# A nanobody against a molybdate-binding periplasmic protein

An arginine on a helix stood out at this site, a long, charged side chain beside a histidine-bearing strand and a stretch of proline-rich surface. It belonged to the target, a molybdate-binding periplasmic protein from Pirellulaceae, whose sequence here may represent a single domain.

Target sequence: MIVFESKHVLHWSIWVLTLAALLPGCLSKSRSEAPTVVILGAASTKDLLEEIAAAAQKTLDSPTKIEISTGPSHALAQQILSGAPADIYVSANRRWAQAIVDADLASESIHWLANSIVVIVPADSPLQIDRLEDLTSDQVKRVAIAGENVPAGIYSKQALTYYQLWQPLSDSGKIIRGHDVRSTLAYAERGEVDAAIVYATDARLTDSVRVIARFAPASHSPIVYPLVRMRSGSDASEQIYQFFQGSEAQEIAQRYGFQALAFDPEKE

Starting nanobody (VHH), 115 residues: QVQLQESGGGLVQAGGSLRLSCAASGSNLGQAIFTWYRQAPGKQREWVATMISEIYLYYASSVEGRFTLSRDNAKNTVYLQMNSLKPEDTAVYYCNLEWGLKDYWGQGTQVTVSS

Predicted starting complex, target first:
Amino acid sequence: MIVFESKHVLHWSIWVLTLAALLPGCLSKSRSEAPTVVILGAASTKDLLEEIAAAAQKTLDSPTKIEISTGPSHALAQQILSGAPADIYVSANRRWAQAIVDADLASESIHWLANSIVVIVPADSPLQIDRLEDLTSDQVKRVAIAGENVPAGIYSKQALTYYQLWQPLSDSGKIIRGHDVRSTLAYAERGEVDAAIVYATDARLTDSVRVIARFAPASHSPIVYPLVRMRSGSDASEQIYQFFQGSEAQEIAQRYGFQALAFDPEKE
Amino acid sequence: QVQLQESGGGLVQAGGSLRLSCAASGSNLGQAIFTWYRQAPGKQREWVATMISEIYLYYASSVEGRFTLSRDNAKNTVYLQMNSLKPEDTAVYYCNLEWGLKDYWGQGTQVTVSS
């Protein structure tokens, strides 16, 4: 009769390990030397944030650690609402930034970036799609779309609904949900799906996919990325928040294919 | 805080043109989303056009090709150029500004298109 003892031991061990894993990260935030700025950002901004953060770090008056974690905007918002430390949050839509503002956790938010969505296929795919309706053809078996709470998934459903393609694709069982937009991109890069819907900026990062169709702007709500400064943020986080709105950050964002919205020519 | 002043409405013959203005006080227009709505008597408010940036401009199908959004950042003002006006364009036009995830509304400006 060993089974019942192992269940109790496993249950206690799981809880202890989970709590221990969470506590060191929260407790190790900046004690006396260099401040740490924690940025939680939408998956589509991973490469941009890494480059902007490296540039910002070079311009600060004192040493600052910049820690970046990326993922689906809804999951990051839920982490912040559950007490995860964050100094700056970047959402891929207004809905998940609004959740932070409604919880009174933001000191400021602005519309930072804009983007568009596209249909991609694996670069070596023989598929020729002249119209979005071709997604329903018998040759297209799997279409990757980010999850229903992920901003890219929300925008994709709006667009496909506008073209009357959502219901046929859903009813035929072709839709494969990605955890976030970058895992959705990865399905197409690996040839595991016949098509995917991602941001135009995601498609620019790789030669393993090609863009075959675009969506009319009227087919979905405007794709904007709120930049949110948290109330708990430090003076260092304020400097980085302002750097993100400056001309150097704007130039970096444009190279990745984002439309940079936040600029003040009088400040730079 | 943020205040909006609409102007440029009036009476015009069908086929004519008007330019609506929405002047904003307080903030950088590049960070705001501007939307024009209109409401005819006895009808629901109707979306007309949205500006996020000079590149991301969105128009209702009923006005596309006739109406044009533009901005003047020095004046903190967004414009709606309305050409080839039709009697069905008669309405009160409202400017909406979204900044910091908050909505601000103007008082509206009357546009009347006579046949």
């Amino acid at each position: 009769m060993i089974v019942f003892e192992s269940k109790h031991v496993l249950h206690w061990s799981i809880w202890v390990l989970t709590l221990a894993a969470l506590l060191p990260g929260c407790l190790s935030k900046s004690r006396s030397e260099a401040p740490t700025v924690v940025i939680l950002g939408a998956a589509s901004t991973k490469d941009l944030l890494e480059e902007i953060a490296a540039a910002a770090q070079k311009t600060l008056d004192s040493p600052t650690k910049i820690e970046i974690s990326t993922g689906p905007s809804h999951a990051l918002a839920q982490q912040i609402l559950s007490g995860a430390p964050a100094d700056i949050y970047v959402s891929a839509n207004r809905r998940w930034a609004q959740a932070i503002v409604d919880a009174d956790l933001a000191s400021e938010s602005i519309h930072w970036l804009a983007n568009s969505i596209v249909v991609i296929v694996p670069a070596d795919s023989p598929l020729q799609i002249d119209r979005l309706e071709d997604l329903t053809s018998d040759q297209v078996k799997r279409v990757a779309i980010a999850g229903e709470n992920v901003p890219a998934g929300i925008y994709s459903k709006q667009a496909l609904t506008y073209y009357q393609l959502w219901q046929p694709l859903s009813d035929s069982g072709k839709i494969i949900r990605g955890h976030d937009v970058r895992s959705t991109l990865a399905y197409a890069e690996r040839g595991e799906v016949d098509a995917a819907i991602v941001y135009a900026t995601d498609a620019r990062l790789t030669d393993s996919v090609r863009v075959i169709a675009r969506f009319a702007p009227a087919s979905h709500s405007p794709i904007v990325y709120p930049l949110v400064r948290m109330r708990s943020g430090s003076d260092a986080s304020e400097q980085i928040y302002q750097f993100f709105q400056g001309s150097e950050a704007q130039e970096i964002a444009q190279r990745y294919g984002f439309q940079a919205l936040a600029f003040d020519p009088e400040k730079e | 805080q943020v205040q909006l002043q609409e102007s440029g409405g009036g009476l015009v013959q069908a086929g004519g043109s008007l330019r609506l203005s929405c002047a904003a006080s307080g903030s950088n227009l590049g960070q705001a989303i501007f939307t024009w709505y209109r409401q005819a008597p006895g009808k629901q408010r109707e979306w007309v056009a949205t500006m996020i940036s000079e590149i991301y401009l969105y128009y209702a199908s009923s006005v596309e090709g006739r109406f044009t959004l533009s901005r003047d950042n020095a004046k903190n003002t967004v414009y709606l150029q309305m050409n080839s006006l039709k009697p069905e364009d008669t309405a009160v036009y409202y400017c909406n500004l979204e900044w910091g995830l908050k909505d601000y509304w103007g008082q509206g400006t009357q546009v009347t298109v006579s046949s």

Every structure and outcome described here came from computational prediction and assessment of the interface, not from measurement. Residues are numbered sequentially along each chain, without an antibody numbering scheme, and all edits were made to the binder.

In the starting model, the binder's CDR1 lay against the target's strand residues Ile110, His111 and Val224. CDR2 covered a patch that included Pro217, Pro222, Gln259 and Leu261, while CDR3 reached the helix carrying Arg94. This design served as the current lead until a candidate improved on it.

## CDR2 and the surface around Pro222

The first candidate carried p.Ile52Leu, and predicted binding stayed put. In CDR2, Ile52 had rested on the target's Pro222, Val224 and Leu261. Leucine, equally hydrophobic but branched farther from the backbone, kept Pro222 and Leu261 and lost Val224. The pose shifted, trading contacts elsewhere, and the current lead remained in place.

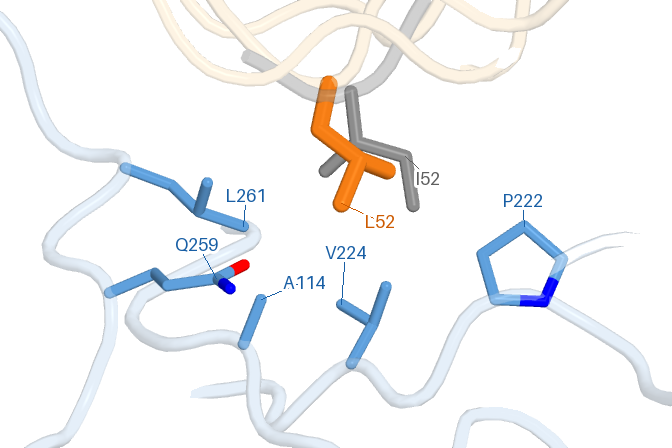
The p.Ile52Leu edit near target Pro222, Val224 and Leu261, with the old side chain gray, the new one orange and target residues blue. Only one of the repeated predictions is pictured each time, with dashes for its possible hydrogen bonds; only those that persist from model to model count as bonds in the text.

Together, p.Gly30Arg and p.Ile52Leu likely made a tighter binder than the current lead. In CDR1, Gly30 had grazed the target's Leu261 and Ala262, whereas Arg30 brushed Asp264 and Pro265. Leu52 kept only Pro222. As the pose shifted, the binder's framework Trp47 met Pro217 and its Tyr58 hydrogen-bonded to Gln259. Since leucine alone had been neutral, the gain probably depended on the arginine, though no salt bridge with Asp264 appeared to explain it. Both edits were carried forward.

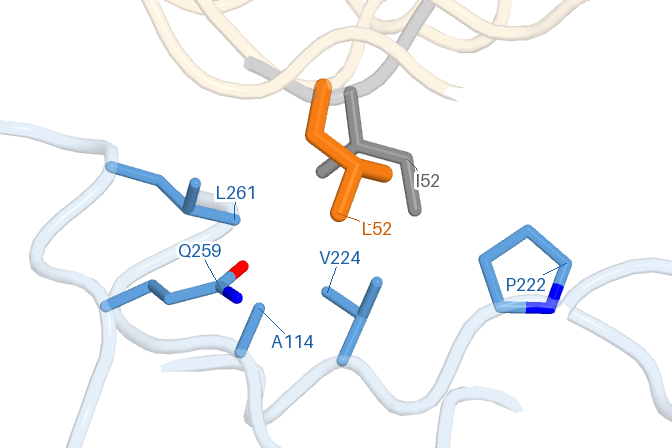
The p.Ile52Leu edit with target Ala114, Pro222, Val224, Gln259 and Leu261.

With p.Leu52Trp and p.Tyr58Val, the next candidate fell far below the current lead in predicted binding. It could not be placed reliably on the target. Within CDR2, Leu52 had touched the target's Pro222, and Tyr58 had engaged Pro217 and Gln259. Tryptophan may have crowded the first spot, or valine fallen short of the second, but the effects could not be separated.

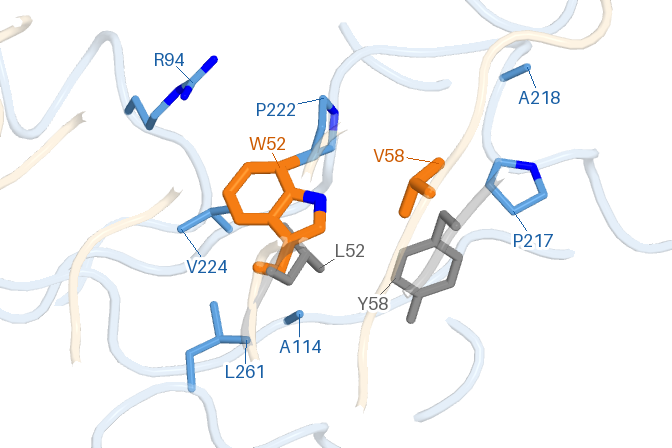
The p.Leu52Trp and p.Tyr58Val edits near target Pro217, Pro222 and Val224.

## From Arg94 across to Gln259

The sequence containing p.Glu98Gln was predicted to bind far more loosely. In CDR3, Glu98 had formed a salt bridge with the target's Arg94, and glutamine offered a similar shape without the charge. No dependable pose emerged, so the contacts could not show whether charge itself was the issue.

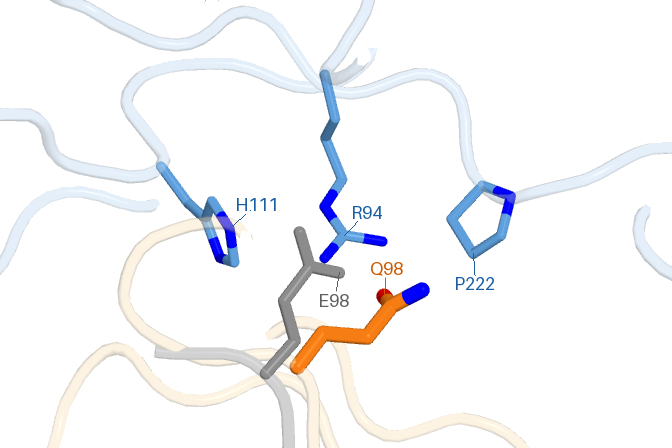
The p.Glu98Gln edit with target Arg94, His111 and Pro222.

For p.Ile33Tyr, predicted binding went sharply down. Ile33, in CDR1, had nestled against the target's His111 and Val224, and with tyrosine the model settled on no clear placement. A long aromatic side chain probably did not fit where a compact aliphatic one had met these strands.

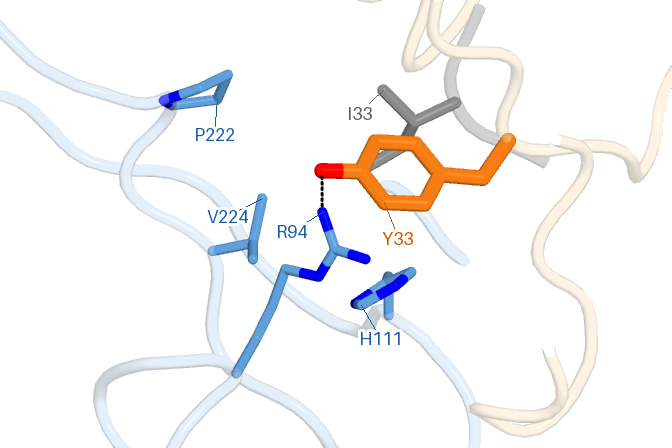
The p.Ile33Tyr edit near target His111, Pro222 and Val224.

The pair p.Tyr56Phe and p.Tyr58Asn likely made a much looser binder. In CDR2, Tyr56 had leaned on the target's Gln259 and Leu261, while Tyr58 had covered Pro217 and hydrogen-bonded to Gln259. The edits removed a hydroxyl from one and the ring from the other, and the pose became uncertain. Either loss could have been responsible.

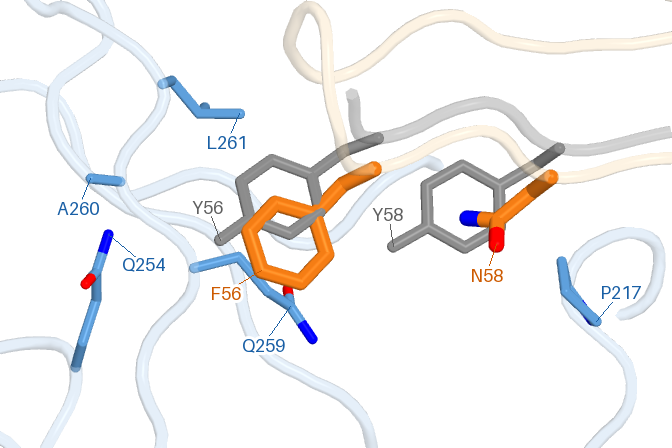
The p.Tyr56Phe and p.Tyr58Asn edits near target Pro217, Gln259 and Leu261.

Assessed next, p.Glu98Met outperformed the current lead in predicted binding. Methionine gave up the salt bridge but lay against the target's Arg94 and Pro222. New backbone hydrogen bonds linked binder Gln31 and Gly100 to His111, and binder Leu101 to Arg94, although Tyr56 lost Leu261 and Tyr58 lost its bond to Gln259. A negative charge was evidently not essential here. Flexible, nonpolar packing may have compensated in a way glutamine could not. This candidate became the current lead.

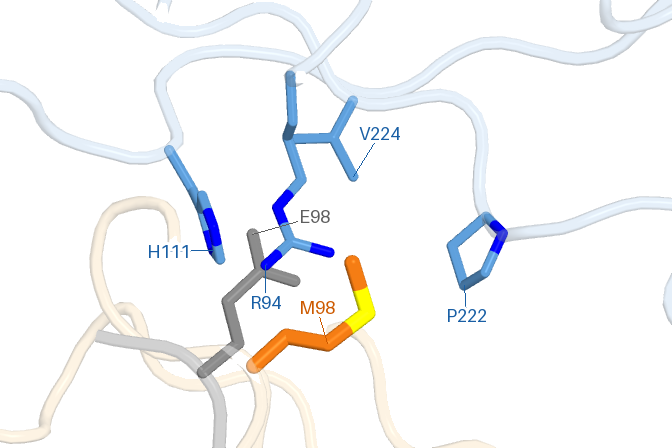
The p.Glu98Met edit with target Arg94, His111, Pro222 and Val224.

## The edge at Gln259

The candidate containing p.Tyr56Ile and p.Tyr58His bound more loosely in the prediction. Both CDR2 positions kept their target partners, Gln259 for residue 56 and Pro217 for residue 58. The smaller side chains may have covered less surface, but the unchanged contacts did not explain the decline.

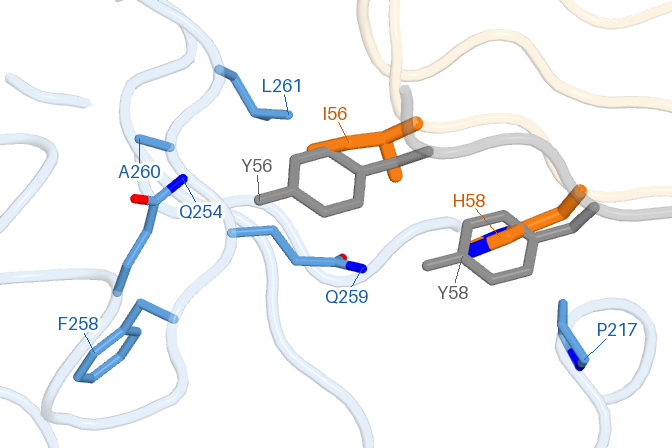
The p.Tyr56Ile and p.Tyr58His edits near target Pro217, Gln259 and Leu261.

With p.Tyr56Phe and p.Lys102Arg, computed binding went down. Phe56 kept the target's Gln259 and added Leu261. In CDR3, Arg102 retained lysine's backbone hydrogen bond to Arg94, while binder Gly100 lost its bond to His111. That loss may have outweighed the added packing, though neither edit could be singled out.

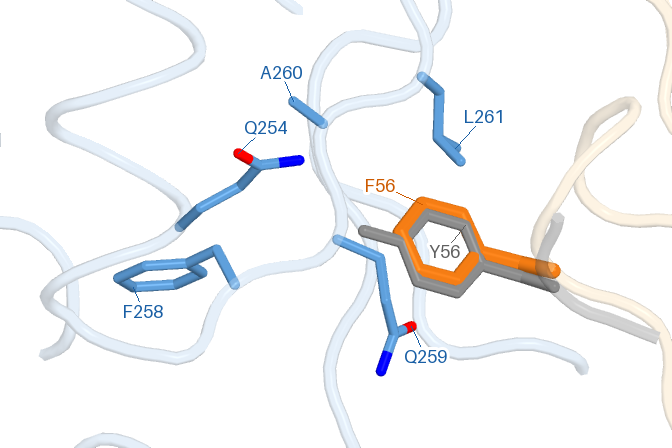
The p.Tyr56Phe edit near target Gln259, Ala260 and Leu261.

Combining p.Tyr56Leu with p.Gly100Lys likely gave a looser binder than the current lead. Leu56 still met the target's Gln259. In CDR3, Lys100 only skimmed Glu108, Ser109 and His111, without the backbone bond glycine had made to His111. Binder Gln31 lost its bond to His111 too, and Trp47 and Met98 lost proline contacts, although Leu52 and Leu101 each gained some packing. Glycine's backbone freedom may have suited this close approach, but the tyrosine had also changed.

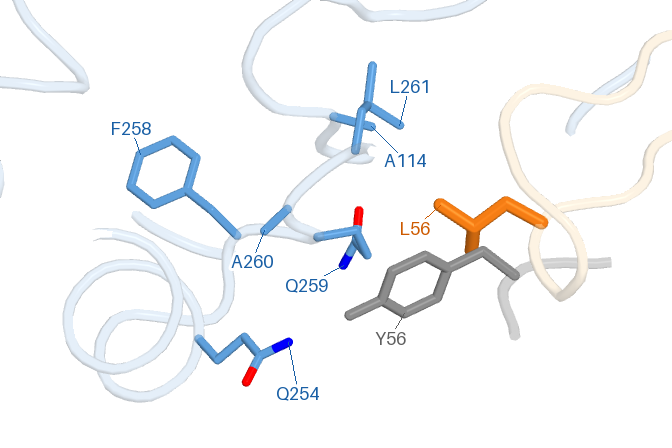
The p.Tyr56Leu edit near target Ala114, Gln259 and Leu261.

A candidate with p.Tyr56Leu and p.Met98Phe was predicted to underperform the current lead by a wide margin. Tyr56 had touched the target's Gln259, and Met98 had touched Arg94 and Pro222, but the edited binder found no credible position. Leu56 had allowed a pose in the previous candidate, so the rigid ring at 98 was the likelier cause, though it was not tested alone.

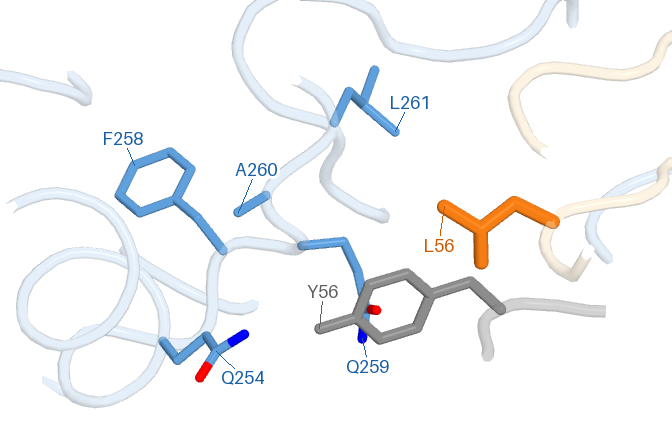
The p.Tyr56Leu edit with target Gln254, Phe258, Gln259 and Leu261.

## The loops facing His111 and Arg94

The sequence containing p.Gln31Tyr and p.Asp103Asn was expected to bind much more loosely. Gln31 in CDR1 had made a backbone hydrogen bond to the target's His111, and Asp103 in CDR3 a salt bridge with Arg94. The binder adopted a different pose, with Tyr31 against Gln78 and Ser82 and backbone-bonded to Gln79, and Asn103 without a lasting partner. Added bulk, lost charge or both may have dislodged it.

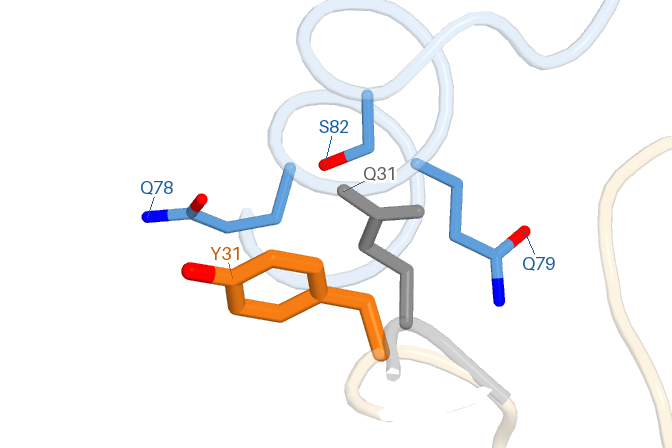
The p.Gln31Tyr edit with target Gln78, Gln79 and Ser82, the old binder laid onto the new pose.

For p.Leu52Trp with p.Trp99Phe, modelled binding dropped steeply. Leu52 had only lightly met the target's Ala114, Pro222 and Leu261, and Trp99 in CDR3 had grazed His111. Those faint contacts did little to explain why the pose became unreliable. Both candidates with Trp52 had now behaved this way, suggesting limited room, but each carried a second edit.

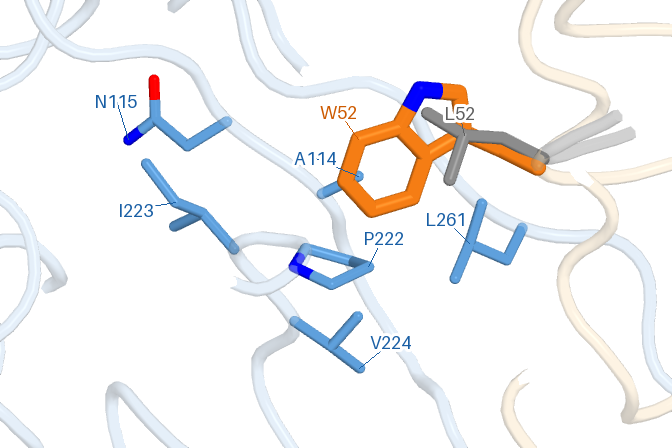
The p.Leu52Trp edit near target Ala114, Pro222, Val224 and Leu261.

The edit p.Met98Asp likely made a tighter binder than the current lead. Where methionine had rested on the target's Arg94 and Pro222, aspartate formed a salt bridge with Arg94 and both touched and hydrogen-bonded to His111. Binder Gly100 moved its backbone bond from His111 to Ser109, Leu101 added one to the target's Gln98, and Leu52 settled on Pro222. The Gln31 bond and the Trp47 contact with Pro217 were lost. The short carboxylate seemed well placed to serve both arginine and histidine, and this became the current lead.

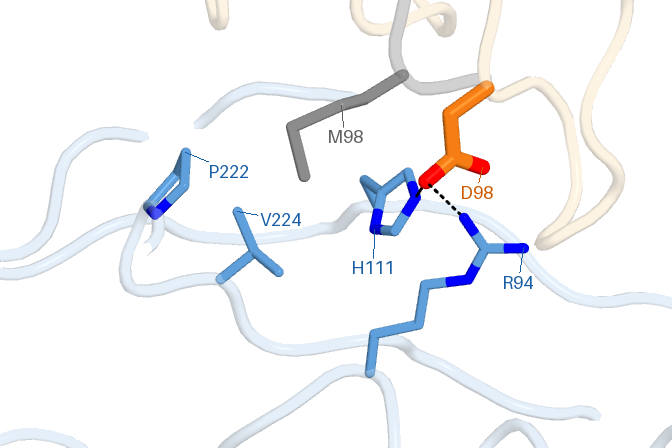
The p.Met98Asp edit with target Arg94, His111, Pro222 and Val224.

Assessed against it, p.Asp98Arg was far weaker in predicted binding. The links to the target's Arg94 and His111 vanished as the binder took another pose, with Arg98 hydrogen-bonding to Ser69, Thr70 and Gln79. A long, positive side chain was probably repelled by Arg94 or too large for the space.

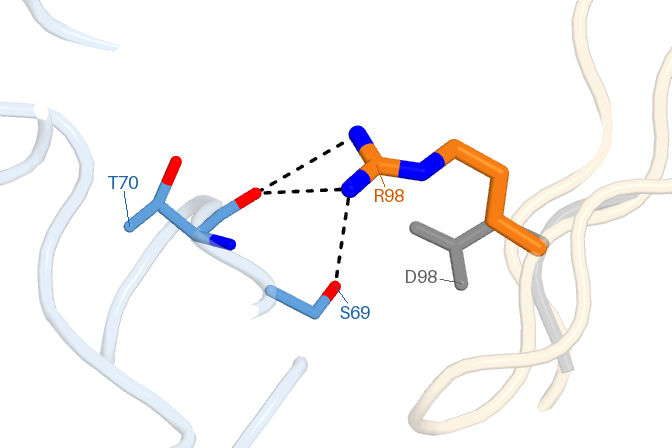
The p.Asp98Arg edit with target Ser69 and Thr70, the old binder laid onto the new pose.

## What the target wants

The best design carried p.Gly30Arg, p.Ile52Leu and p.Glu98Asp relative to the start. It was predicted to bind far better, with a confidently modelled interface.

Final sequence: QVQLQESGGGLVQAGGSLRLSCAASGSNLRQAIFTWYRQAPGKQREWVATMLSEIYLYYASSVEGRFTLSRDNAKNTVYLQMNSLKPEDTAVYYCNLDWGLKDYWGQGTQVTVSS

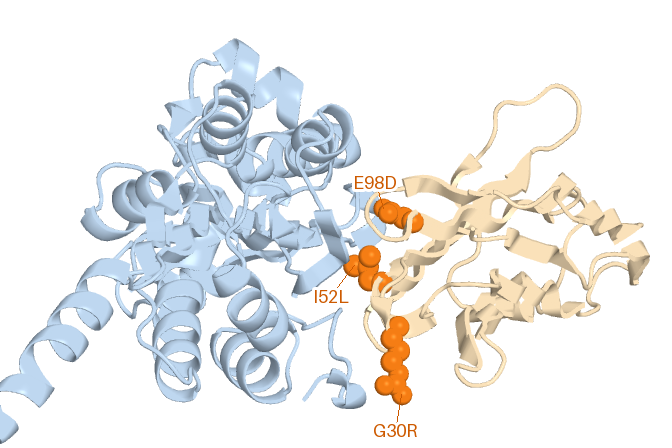
The final complex, with the target pale blue, the binder pale orange and side chains differing from the start as orange spheres.

The predictions favored an interface centered on the target's Arg94 and His111. Aspartate suited binder position 98 best, engaging both, and Asp103 supplied another salt bridge to Arg94. Methionine was a workable alternative at 98, whereas glutamine and arginine fared badly, as did phenylalanine in a paired edit. Binder Gly100 bonded through its backbone to Ser109, and Leu101 lay between helix and strands, touching target residues including Ala97, Val101 and Pro226.

Around this center, the predictions favored modest aliphatic side chains at binder positions 33 and 52, facing His111 and the Pro222–Val224 patch respectively. They also favored keeping Arg30, for unclear reasons, and the tyrosines at 56 and 58 against Gln259 and Pro217, although those were only ever replaced in paired edits. The main things to avoid were a positive charge at 98, a bulky ring at 33 and, less certainly, larger aromatics at 52 or 98.